# Reading a Binding Site: An Antibody Fv against a BIG2 Domain

Target, BIG2 domain-containing protein: MPDSIKTLKVGDTYDLNVVVEPSNQSKLLKYTTDQTNIVSINRDGQVTAEAQGIATVKATVGNMSDTITINVEA
Starting antibody Fv, heavy then light variable domain: VH: EVQLVESGGGLVQPGGSLRLSCAASGYTFTDYQMHWVRQAPGKGLEWVGYNYPLSSNTNYNEKFKGRFTISSDKSKNTAYLQMNSLRAEDTAVYYCSRNGFGEGLDYWGQGTLVTVSS VL: DIQMTQSPSSLSASVGDRVTITCRASQAISFYLAWYQQKPGKAPKLLIYSIDDLQTGVPSRFSGSGSGTDFTLTISSLQPEDFATYYCQEESRGTFTFGQGTKVEIK

The predicted pose of the binder on its target:
Amino acid sequence: MPDSIKTLKVGDTYDLNVVVEPSNQSKLLKYTTDQTNIVSINRDGQVTAEAQGIATVKATVGNMSDTITINVEA
Amino acid sequence: EVQLVESGGGLVQPGGSLRLSCAASGYTFTDYQMHWVRQAPGKGLEWVGYNYPLSSNTNYNEKFKGRFTISSDKSKNTAYLQMNSLRAEDTAVYYCSRNGFGEGLDYWGQGTLVTVSS
Amino acid sequence: DIQMTQSPSSLSASVGDRVTITCRASQAISFYLAWYQQKPGKAPKLLIYSIDDLQTGVPSRFSGSGSGTDFTLTISSLQPEDFATYYCQEESRGTFTFGQGTKVEIK
Repeated sequence: MPDSIKTLKVGDTYDLNVVVEPSNQSKLLKYTTDQTNIVSINRDGQVTAEAQGIATVKATVGNMSDTITINVEA
Repeated sequence: EVQLVESGGGLVQPGGSLRLSCAASGYTFTDYQMHWVRQAPGKGLEWVGYNYPLSSNTNYNEKFKGRFTISSDKSKNTAYLQMNSLRAEDTAVYYCSRNGFGEGLDYWGQGTLVTVSS
Repeated sequence: DIQMTQSPSSLSASVGDRVTITCRASQAISFYLAWYQQKPGKAPKLLIYSIDDLQTGVPSRFSGSGSGTDFTLTISSLQPEDFATYYCQEESRGTFTFGQGTKVEIK
């Protein structure tokens, strides 16, 4: 699973653009975070930077998942 | 097997202090937030706050901020709830429960009773 | 702060009945909404997370639905073991709020 870090400023949005193979399973995609005070994510995979800090976002399809670290600066 | 065991409850006088412990096992302690939730006798669930051992972040229900402190010790896989300036209305069963990645509080301890009485 | 209000506060139903419990948020919330079951003298048990996702080991007669401010837990055919108190709970901006609970009594 790739390690990645994305830096945002408070108020920024960022589209994760997760690709699911086979593509017909994209409806099963769920986004979660370990810190809802720092980021929020909608069902389309758009991240909103809510507060300064570091959060992990996890995209999950069934038993498969991948993560990205979001660093939010003021 | 995931297990959460609270300890440290008991009888305490108003104005007193008490530290609760939540010993965790069966999973990677730093991957999950540890929450404290209390329930007064005959009442509903009330969220107290959490500590996230990975980042040391701590958040509180504003009602308890200043009187209660939540922390953890990664070397002992243990979370703590320090309660100060206790009042009769703090009488409750205190649970710990873990939260991963916004998927709810999936494992709970059995609770420890705190009684604040003269 | 988001307030969560459950309705009804209590209900009585017969085995086999369809039971619905509602939870209303004081403002729109995301999809981080969960339902818990608690039996007397026991810790709560997670039933539903993310509005409609069934936790492992939970019977399929339990389901969740809703969006915005209005959410529902449904028990399609009430069983004797479903006598319990049910709580909704939301997470947003690093804080958690429980509804006040709904007691389900079996006639």

BIG2 domains are bacterial modules with an immunoglobulin-like fold. The antibody meets this one on strand residues Lys30 to Thr33, Ile41, Thr56 and Lys58, and on loop residues Asp34 to Ile38 and Arg43. The surface mixes lysine and arginine charge with polar loops and exposed backbone.

In the starting model, heavy Phe101 (CDR-H3) lies against target Thr32, Thr33, Asp34, Thr56 and Lys58, while heavy Gln33, Tyr52 and Asn57 hydrogen-bond to the loop at Asp34 and Gln35. On the light chain, Phe31 covers target Arg43, Tyr32 and Glu91 reach Thr33 and Thr36, Asp53 pairs with Lys30, and Arg93 pairs with Glu50. Antibody residues are numbered sequentially along each chain.

Structures and binding changes alike are computed predictions; no measurement confirms them. Each mutant is compared with the incumbent, the best design so far, which at first is the starting antibody.

## 1. Heavy p.Gln33His + light p.Gly94Tyr

Entry for heavy p.Gln33His + light p.Gly94Tyr: relative to the incumbent, binding is predicted to deteriorate badly. In the incumbent, the side chain of Gln33 (CDR-H1) hydrogen-bonds to the backbone of target Asp34, and the backbone of Gly94 (CDR-L3) hydrogen-bonds to target Thr36. The mutant yields no trustworthy model of the complex, so its contacts cannot explain the loss. Tyrosine's bulk where glycine has no side chain may contribute, but the changes are not separated. The incumbent stays.

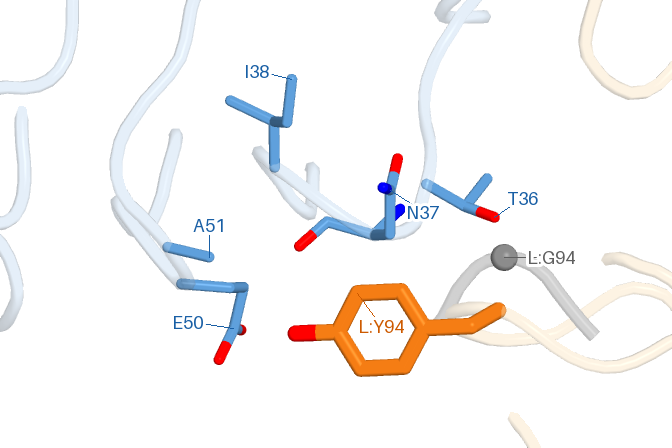
Light p.Gly94Tyr, laid onto the earlier design's pose, near target Thr36, Asn37, Ile38, Glu50 and Ala51; the old side chain is gray, the new one orange and the target blue. Only one of the repeated predictions is pictured each time, with dashes for its possible hydrogen bonds; a bond that most other predictions lack is treated as absent in the text.

## 2. Light p.Ser50Leu

If light p.Ser50Leu is made, the binder is predicted to bind the target better. Ser50 (CDR-L2) has only a marginal contact with target Arg43. Leu50 lies against target Lys30 and Thr32, and its backbone hydrogen-bonds to Lys30. Nearby, the side chain of light Tyr32 shifts its hydrogen bond from the backbone of target Thr33 to that of Tyr31. The likely reason is that leucine offers a nonpolar surface that serine lacks, able to cover the carbon-rich parts of Lys30 and Thr32. Leu50 is carried forward.

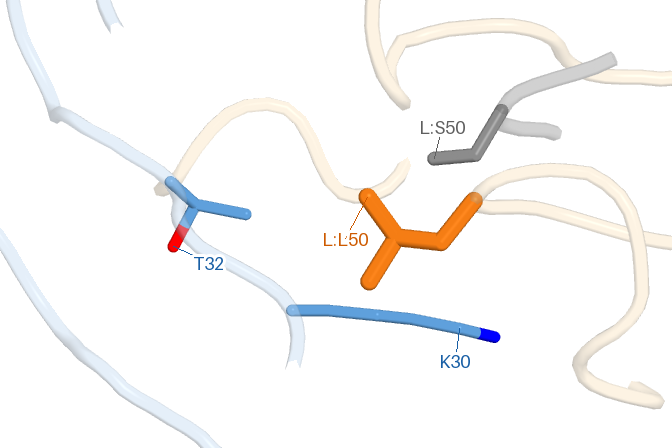
Light p.Ser50Leu beside target Lys30 and Thr32.

## 3. Heavy p.Thr30Ser + light p.Ser30Gly

What heavy p.Thr30Ser + light p.Ser30Gly does, basically, is reduce predicted binding. Heavy residue 30 (CDR-H1) has no steady target contact before or after. Light Ser30 (CDR-L1) hydrogen-bonds through its side chain to the backbone of target Ile41; glycine, having no side chain, cannot. The model also loses light Glu91's contacts with target Thr36 and light Arg93's salt bridge with Glu50. These losses fit the result, though the paired changes leave the cause unassigned. The incumbent stays.

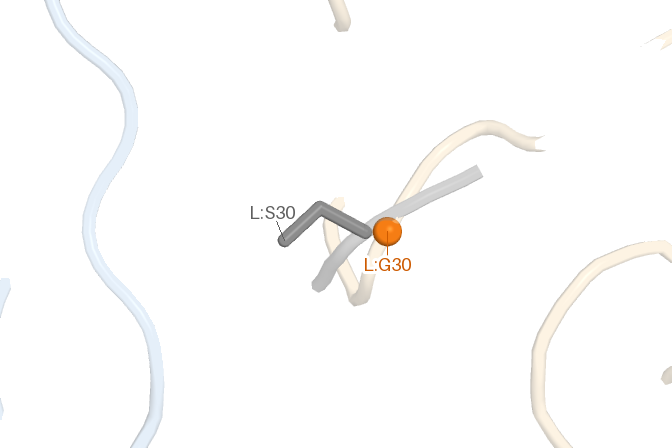
Light p.Ser30Gly, with the old binder laid onto the new pose; no target residue is close enough to be drawn.

## 4. Heavy p.Tyr50Ser + heavy p.Phe101Gln

Entry for heavy p.Tyr50Ser + heavy p.Phe101Gln: relative to the incumbent, binding is predicted to deteriorate. Tyr50 (CDR-H2) only grazes target Asn37, and Ser50 has no steady contact. Phe101 (CDR-H3) spreads over target Thr32, Thr33, Asp34, Thr56 and Lys58 and hydrogen-bonds to Thr32 through its backbone; Gln101 keeps only Asp34. Losing a broad aromatic surface probably hurts, although the mutant does not isolate position 101. The incumbent stays.

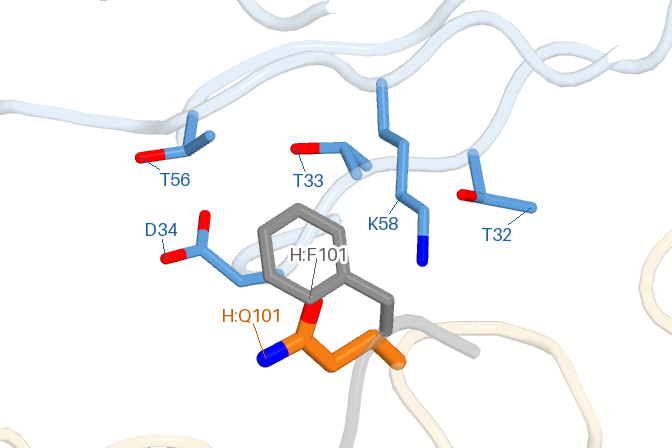
Heavy p.Phe101Gln among target Thr32, Thr33, Asp34, Thr56 and Lys58.

## 5. Heavy p.Tyr52Asn

If heavy p.Tyr52Asn is made, the binder is predicted to bind the target worse. Tyr52 (CDR-H2) hydrogen-bonds to target Asp34 and lies against Asp34 and Gln35. Asn52 makes only slight contact with either. Asparagine is polar but smaller and not aromatic, so it probably cannot replace tyrosine's combination of reach and surface here. Light Arg93's salt bridge with target Glu50 also disappears from the model. The incumbent stays.

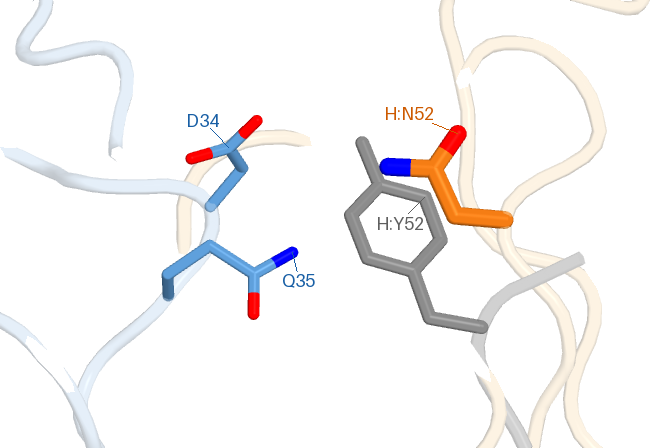
Heavy p.Tyr52Asn beside target Asp34 and Gln35.

## 6. Heavy p.Tyr50Leu + light p.Ser30His

What heavy p.Tyr50Leu + light p.Ser30His does, basically, is leave predicted binding about as it was. Heavy Leu50 gives up Tyr50's faint contact with target Asn37. Light Ser30's hydrogen bond to the backbone of Ile41 gives way to His30 resting against target Asn42, with a backbone hydrogen bond to Arg43. The new light-chain contacts may offset the lost one. The incumbent stays.

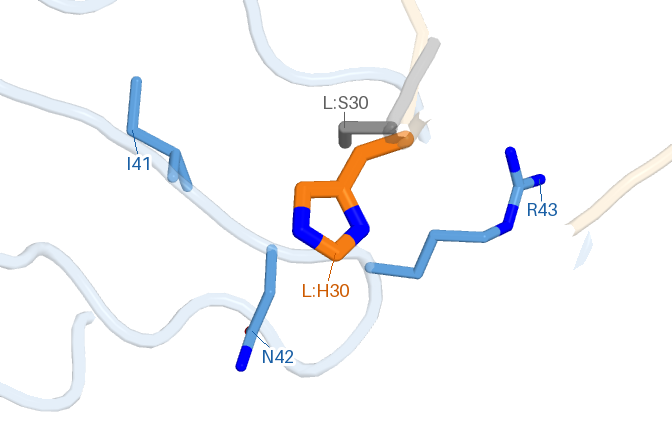
Light p.Ser30His near target Ile41, Asn42 and Arg43.

## 7. Heavy p.Gly102Thr + light p.Phe31Tyr

Entry for heavy p.Gly102Thr + light p.Phe31Tyr: relative to the incumbent, binding is predicted to improve. Gly102 (CDR-H3) has little contact with target Thr33. Thr102 lies against Thr33 and hydrogen-bonds to its backbone through both backbone and side chain. Light Phe31 (CDR-L1) covers target Lys30, Tyr31 and Arg43; Tyr31 instead touches Asn42 and Arg43, and its side chain hydrogen-bonds to the backbone of target Tyr31. Heavy Glu103 gains contact with target Thr32, while heavy Phe101 loses its backbone hydrogen bond there. Added polar groups facing exposed backbone plausibly help, but the credit cannot be divided. Both changes are carried forward.

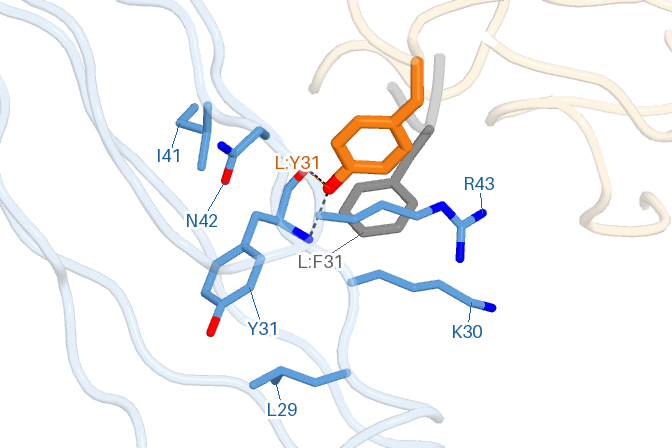
Light p.Phe31Tyr near target Leu29, Lys30, Tyr31, Ile41, Asn42 and Arg43.

## 8. Light p.Tyr31Phe + light p.Glu91Arg

If light p.Tyr31Phe + light p.Glu91Arg is made, the binder is predicted to bind the target much worse. In the incumbent, light Tyr31 hydrogen-bonds to the backbone of target Tyr31, and light Glu91 (CDR-L3) hydrogen-bonds to target Thr36 and lies against it. No dependable model of the mutant emerges, so its contacts give no explanation. Reversing the charge at position 91 is a plausible contributor, but it is not tested alone. The incumbent stays.

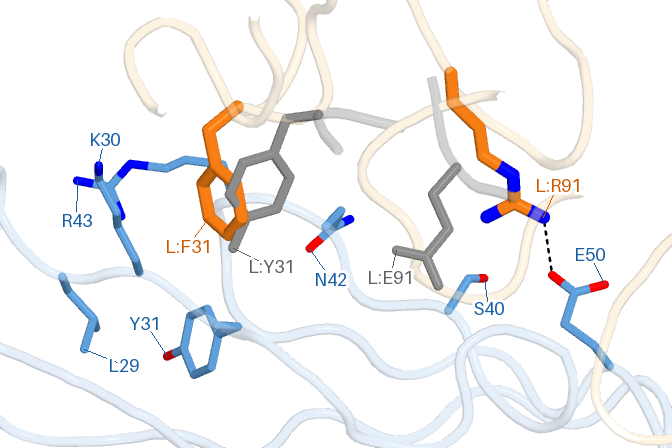
Light p.Tyr31Phe + light p.Glu91Arg, with target Leu29, Lys30, Tyr31, Ser40, Asn42, Arg43 and Glu50.

## 9. Heavy p.Ser55Thr + light p.Asp52Ser

What heavy p.Ser55Thr + light p.Asp52Ser does, basically, is leave predicted binding about as it was. Heavy residue 55 (CDR-H2) has a marginal contact with target Gln35 either way. Light Asp52 (CDR-L2) forms a salt bridge with target Arg43; uncharged Ser52 cannot, and only grazes Lys30. The unchanged outcome suggests that this charge pair adds little in this setting. The incumbent stays.

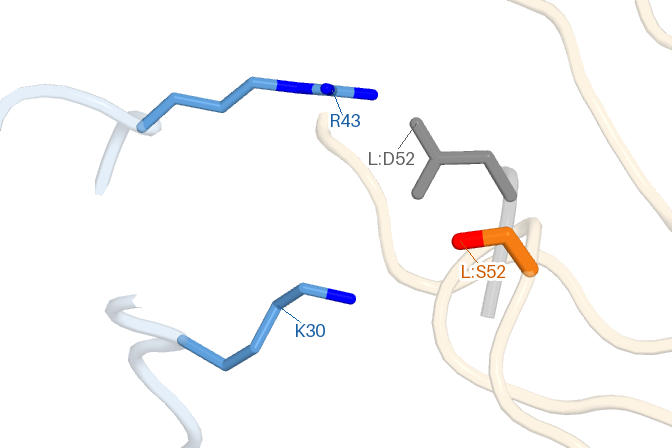
Light p.Asp52Ser near target Lys30 and Arg43.

## 10. Light p.Tyr31Phe + light p.Leu50Ser

Entry for light p.Tyr31Phe + light p.Leu50Ser: relative to the incumbent, binding is predicted to deteriorate. Phe31 loses the hydrogen bond to the backbone of target Tyr31, though it covers Lys30, Tyr31 and Arg43. Leu50 lies against target Lys30 and Thr32 with a backbone hydrogen bond to Arg43; Ser50 keeps only a backbone hydrogen bond, now to Lys30. Heavy Glu103 also loses contact with Thr32. Reduced nonpolar cover at position 50 is a likely factor, but the changes come together. The incumbent stays.

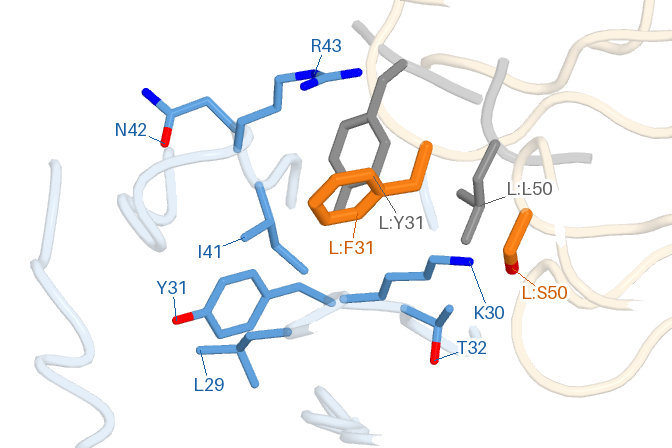
Light p.Tyr31Phe + light p.Leu50Ser among target Leu29, Lys30, Tyr31, Thr32, Ile41, Asn42 and Arg43.

## 11. Heavy p.Tyr50Met + heavy p.Ser55Leu

If heavy p.Tyr50Met + heavy p.Ser55Leu is made, the binder is predicted to bind the target about equally well. Met50 loses Tyr50's slight contact with target Asn37, while Leu55 settles against Gln35, which Ser55 hardly reaches. A nonpolar side chain beside polar Gln35 may gain little despite the closer contact. The incumbent stays.

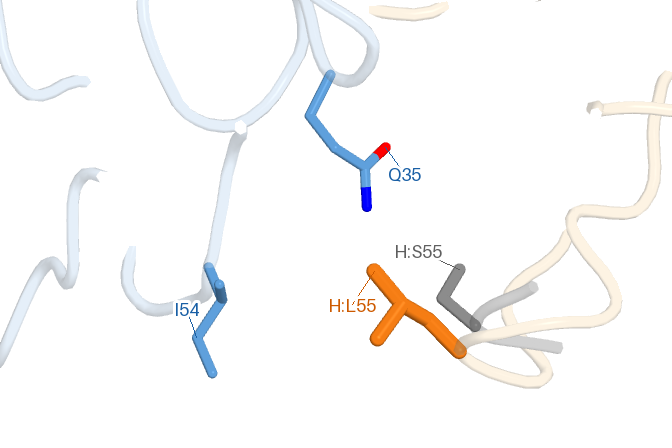
Heavy p.Ser55Leu near target Gln35 and Ile54.

## 12. Heavy p.Gly100Tyr + light p.Ile51Val

What heavy p.Gly100Tyr + light p.Ile51Val does, basically, is boost predicted binding. Heavy Gly100 (CDR-H3) skims target Thr33 and Asp34; Tyr100 skims Lys58 instead. Light Ile51 (CDR-L2) has no steady contact, and Val51 has a faint one with Arg43. Light Tyr32 gains contact with target Tyr31, but heavy Thr102 loses its side-chain hydrogen bond to the backbone of Thr33, and heavy Glu103 loses contact with Thr32. These mixed contacts do not clearly explain the gain, nor show which change matters. Both are carried forward.

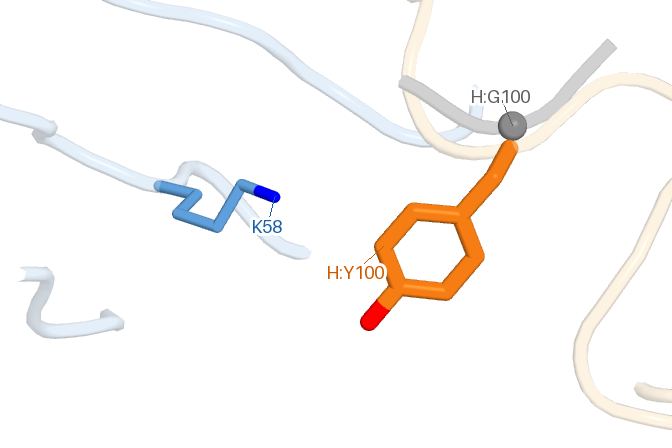
Heavy p.Gly100Tyr beside target Lys58.

## 13. Heavy p.Asn57Ser

Entry for heavy p.Asn57Ser: relative to the incumbent, binding is predicted to persist about unchanged. Asn57 (CDR-H2) hydrogen-bonds to target Gln35, and so does Ser57. Both side chains are small and polar, which probably explains why the swap costs little. The incumbent stays.

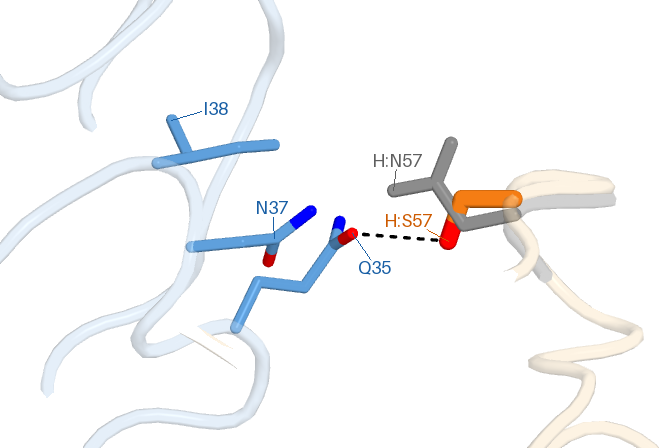
Heavy p.Asn57Ser near target Gln35, Asn37 and Ile38.

## 14. Light p.Arg93Lys

If light p.Arg93Lys is made, the binder is predicted to bind the target about equally well. Arg93 (CDR-L3) has only slight contact with target Thr36 and Asn37 in this incumbent. Lys93 gains a hydrogen bond between its backbone and that of Thr36. The side chain stays positively charged, so the change in character is modest, in keeping with the outcome. The incumbent stays.

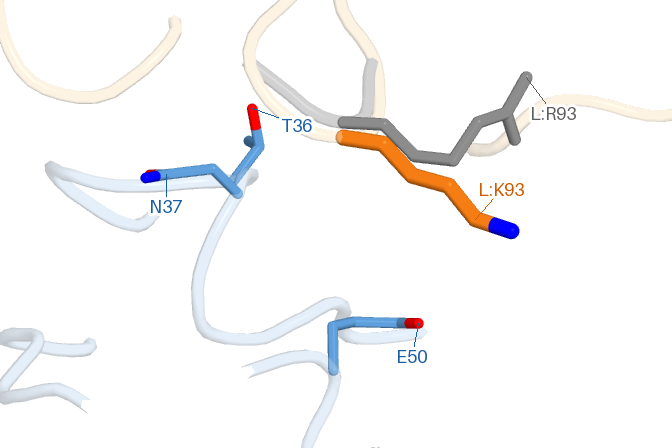
Light p.Arg93Lys near target Thr36, Asn37 and Glu50.

## 15. Light p.Arg93Tyr

What light p.Arg93Tyr does, basically, is leave predicted binding about as it was. The faint contacts with target Thr36 and Asn37 give way to Tyr93 lying against Glu50. Swapping positive charge for an aromatic ring makes little difference, which suggests that neither feature is decisive at this position. The incumbent stays.

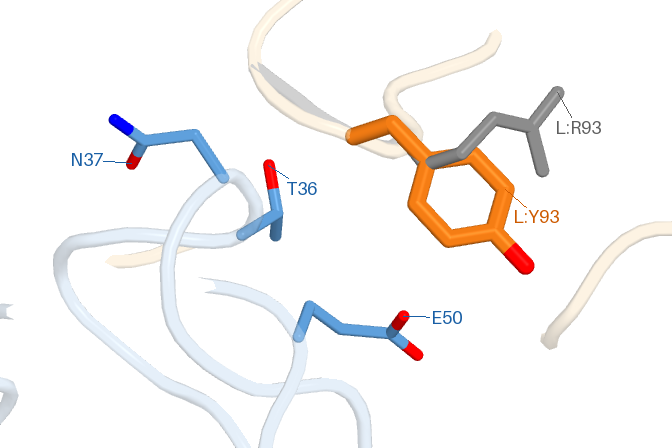
Light p.Arg93Tyr near target Thr36, Asn37 and Glu50.

## 16. Light p.Leu50Glu

Entry for light p.Leu50Glu: relative to the incumbent, binding is predicted to deteriorate. Leu50 lies against target Lys30 and Thr32 and hydrogen-bonds to Lys30 through its backbone. Glu50 keeps the backbone bond but loses the side-chain contact, and light Tyr32 loses its contact with target Tyr31. Negative charge might seem suited to Lys30, yet no salt bridge appears in the model; the lost nonpolar cover probably costs more. The incumbent stays.

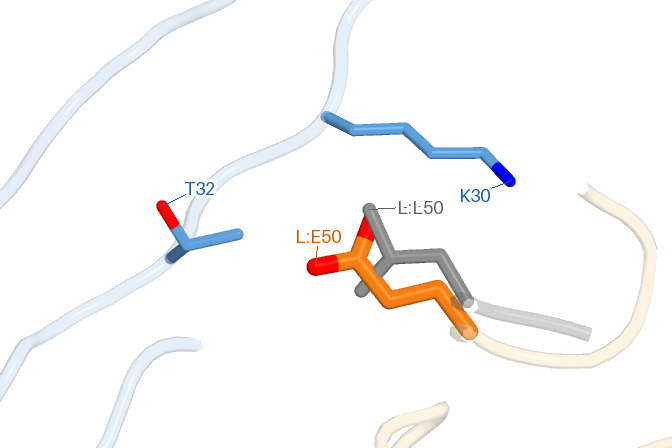
Light p.Leu50Glu beside target Lys30 and Thr32.

## The final design

The best design overall is the incumbent formed by heavy p.Gly100Tyr + light p.Ile51Val, which also carries light p.Ser50Leu, heavy p.Gly102Thr and light p.Phe31Tyr. It is predicted to bind much better than the starting antibody.

Final antibody Fv, heavy then light variable domain: VH: EVQLVESGGGLVQPGGSLRLSCAASGYTFTDYQMHWVRQAPGKGLEWVGYNYPLSSNTNYNEKFKGRFTISSDKSKNTAYLQMNSLRAEDTAVYYCSRNYFTEGLDYWGQGTLVTVSS VL: DIQMTQSPSSLSASVGDRVTITCRASQAISYYLAWYQQKPGKAPKLLIYLVDDLQTGVPSRFSGSGSGTDFTLTISSLQPEDFATYYCQEESRGTFTFGQGTKVEIK

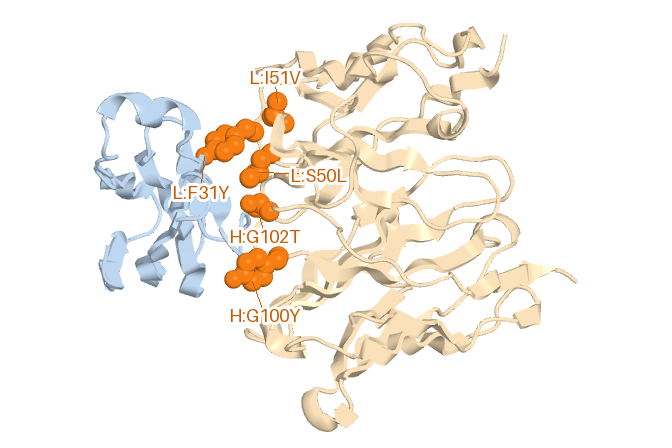
The whole final complex, with the target pale blue, the binder pale orange and the side chains that differ from the start shown as orange spheres.

## What this target wants from a binder

The predictions favor a nonpolar side chain at light position 50, over target Lys30 and Thr32: leucine outranks serine and glutamate, each in a single-change comparison. They also favor tyrosine at heavy 52, where it combines aromatic surface with a hydrogen bond to Asp34; asparagine is a poor substitute.

Other lessons are less certain. Phenylalanine at heavy 101 looks valuable for its broad contact, and threonine at heavy 102 with tyrosine at light 31 suits the exposed backbone of the target strand, but these positions change only in company. So do heavy 100 and light 51, whose joint benefit remains unexplained. Heavy Gln33, light Gly94 and light Glu91 are best kept, since the pairs that alter them fare very badly.

Heavy 57 accepts small polar side chains, and light 93 tolerates varied chemistry. The predictions advise against giving up nonpolar cover over Lys30 merely to add negative charge, and against trimming the aromatic residue facing Asp34.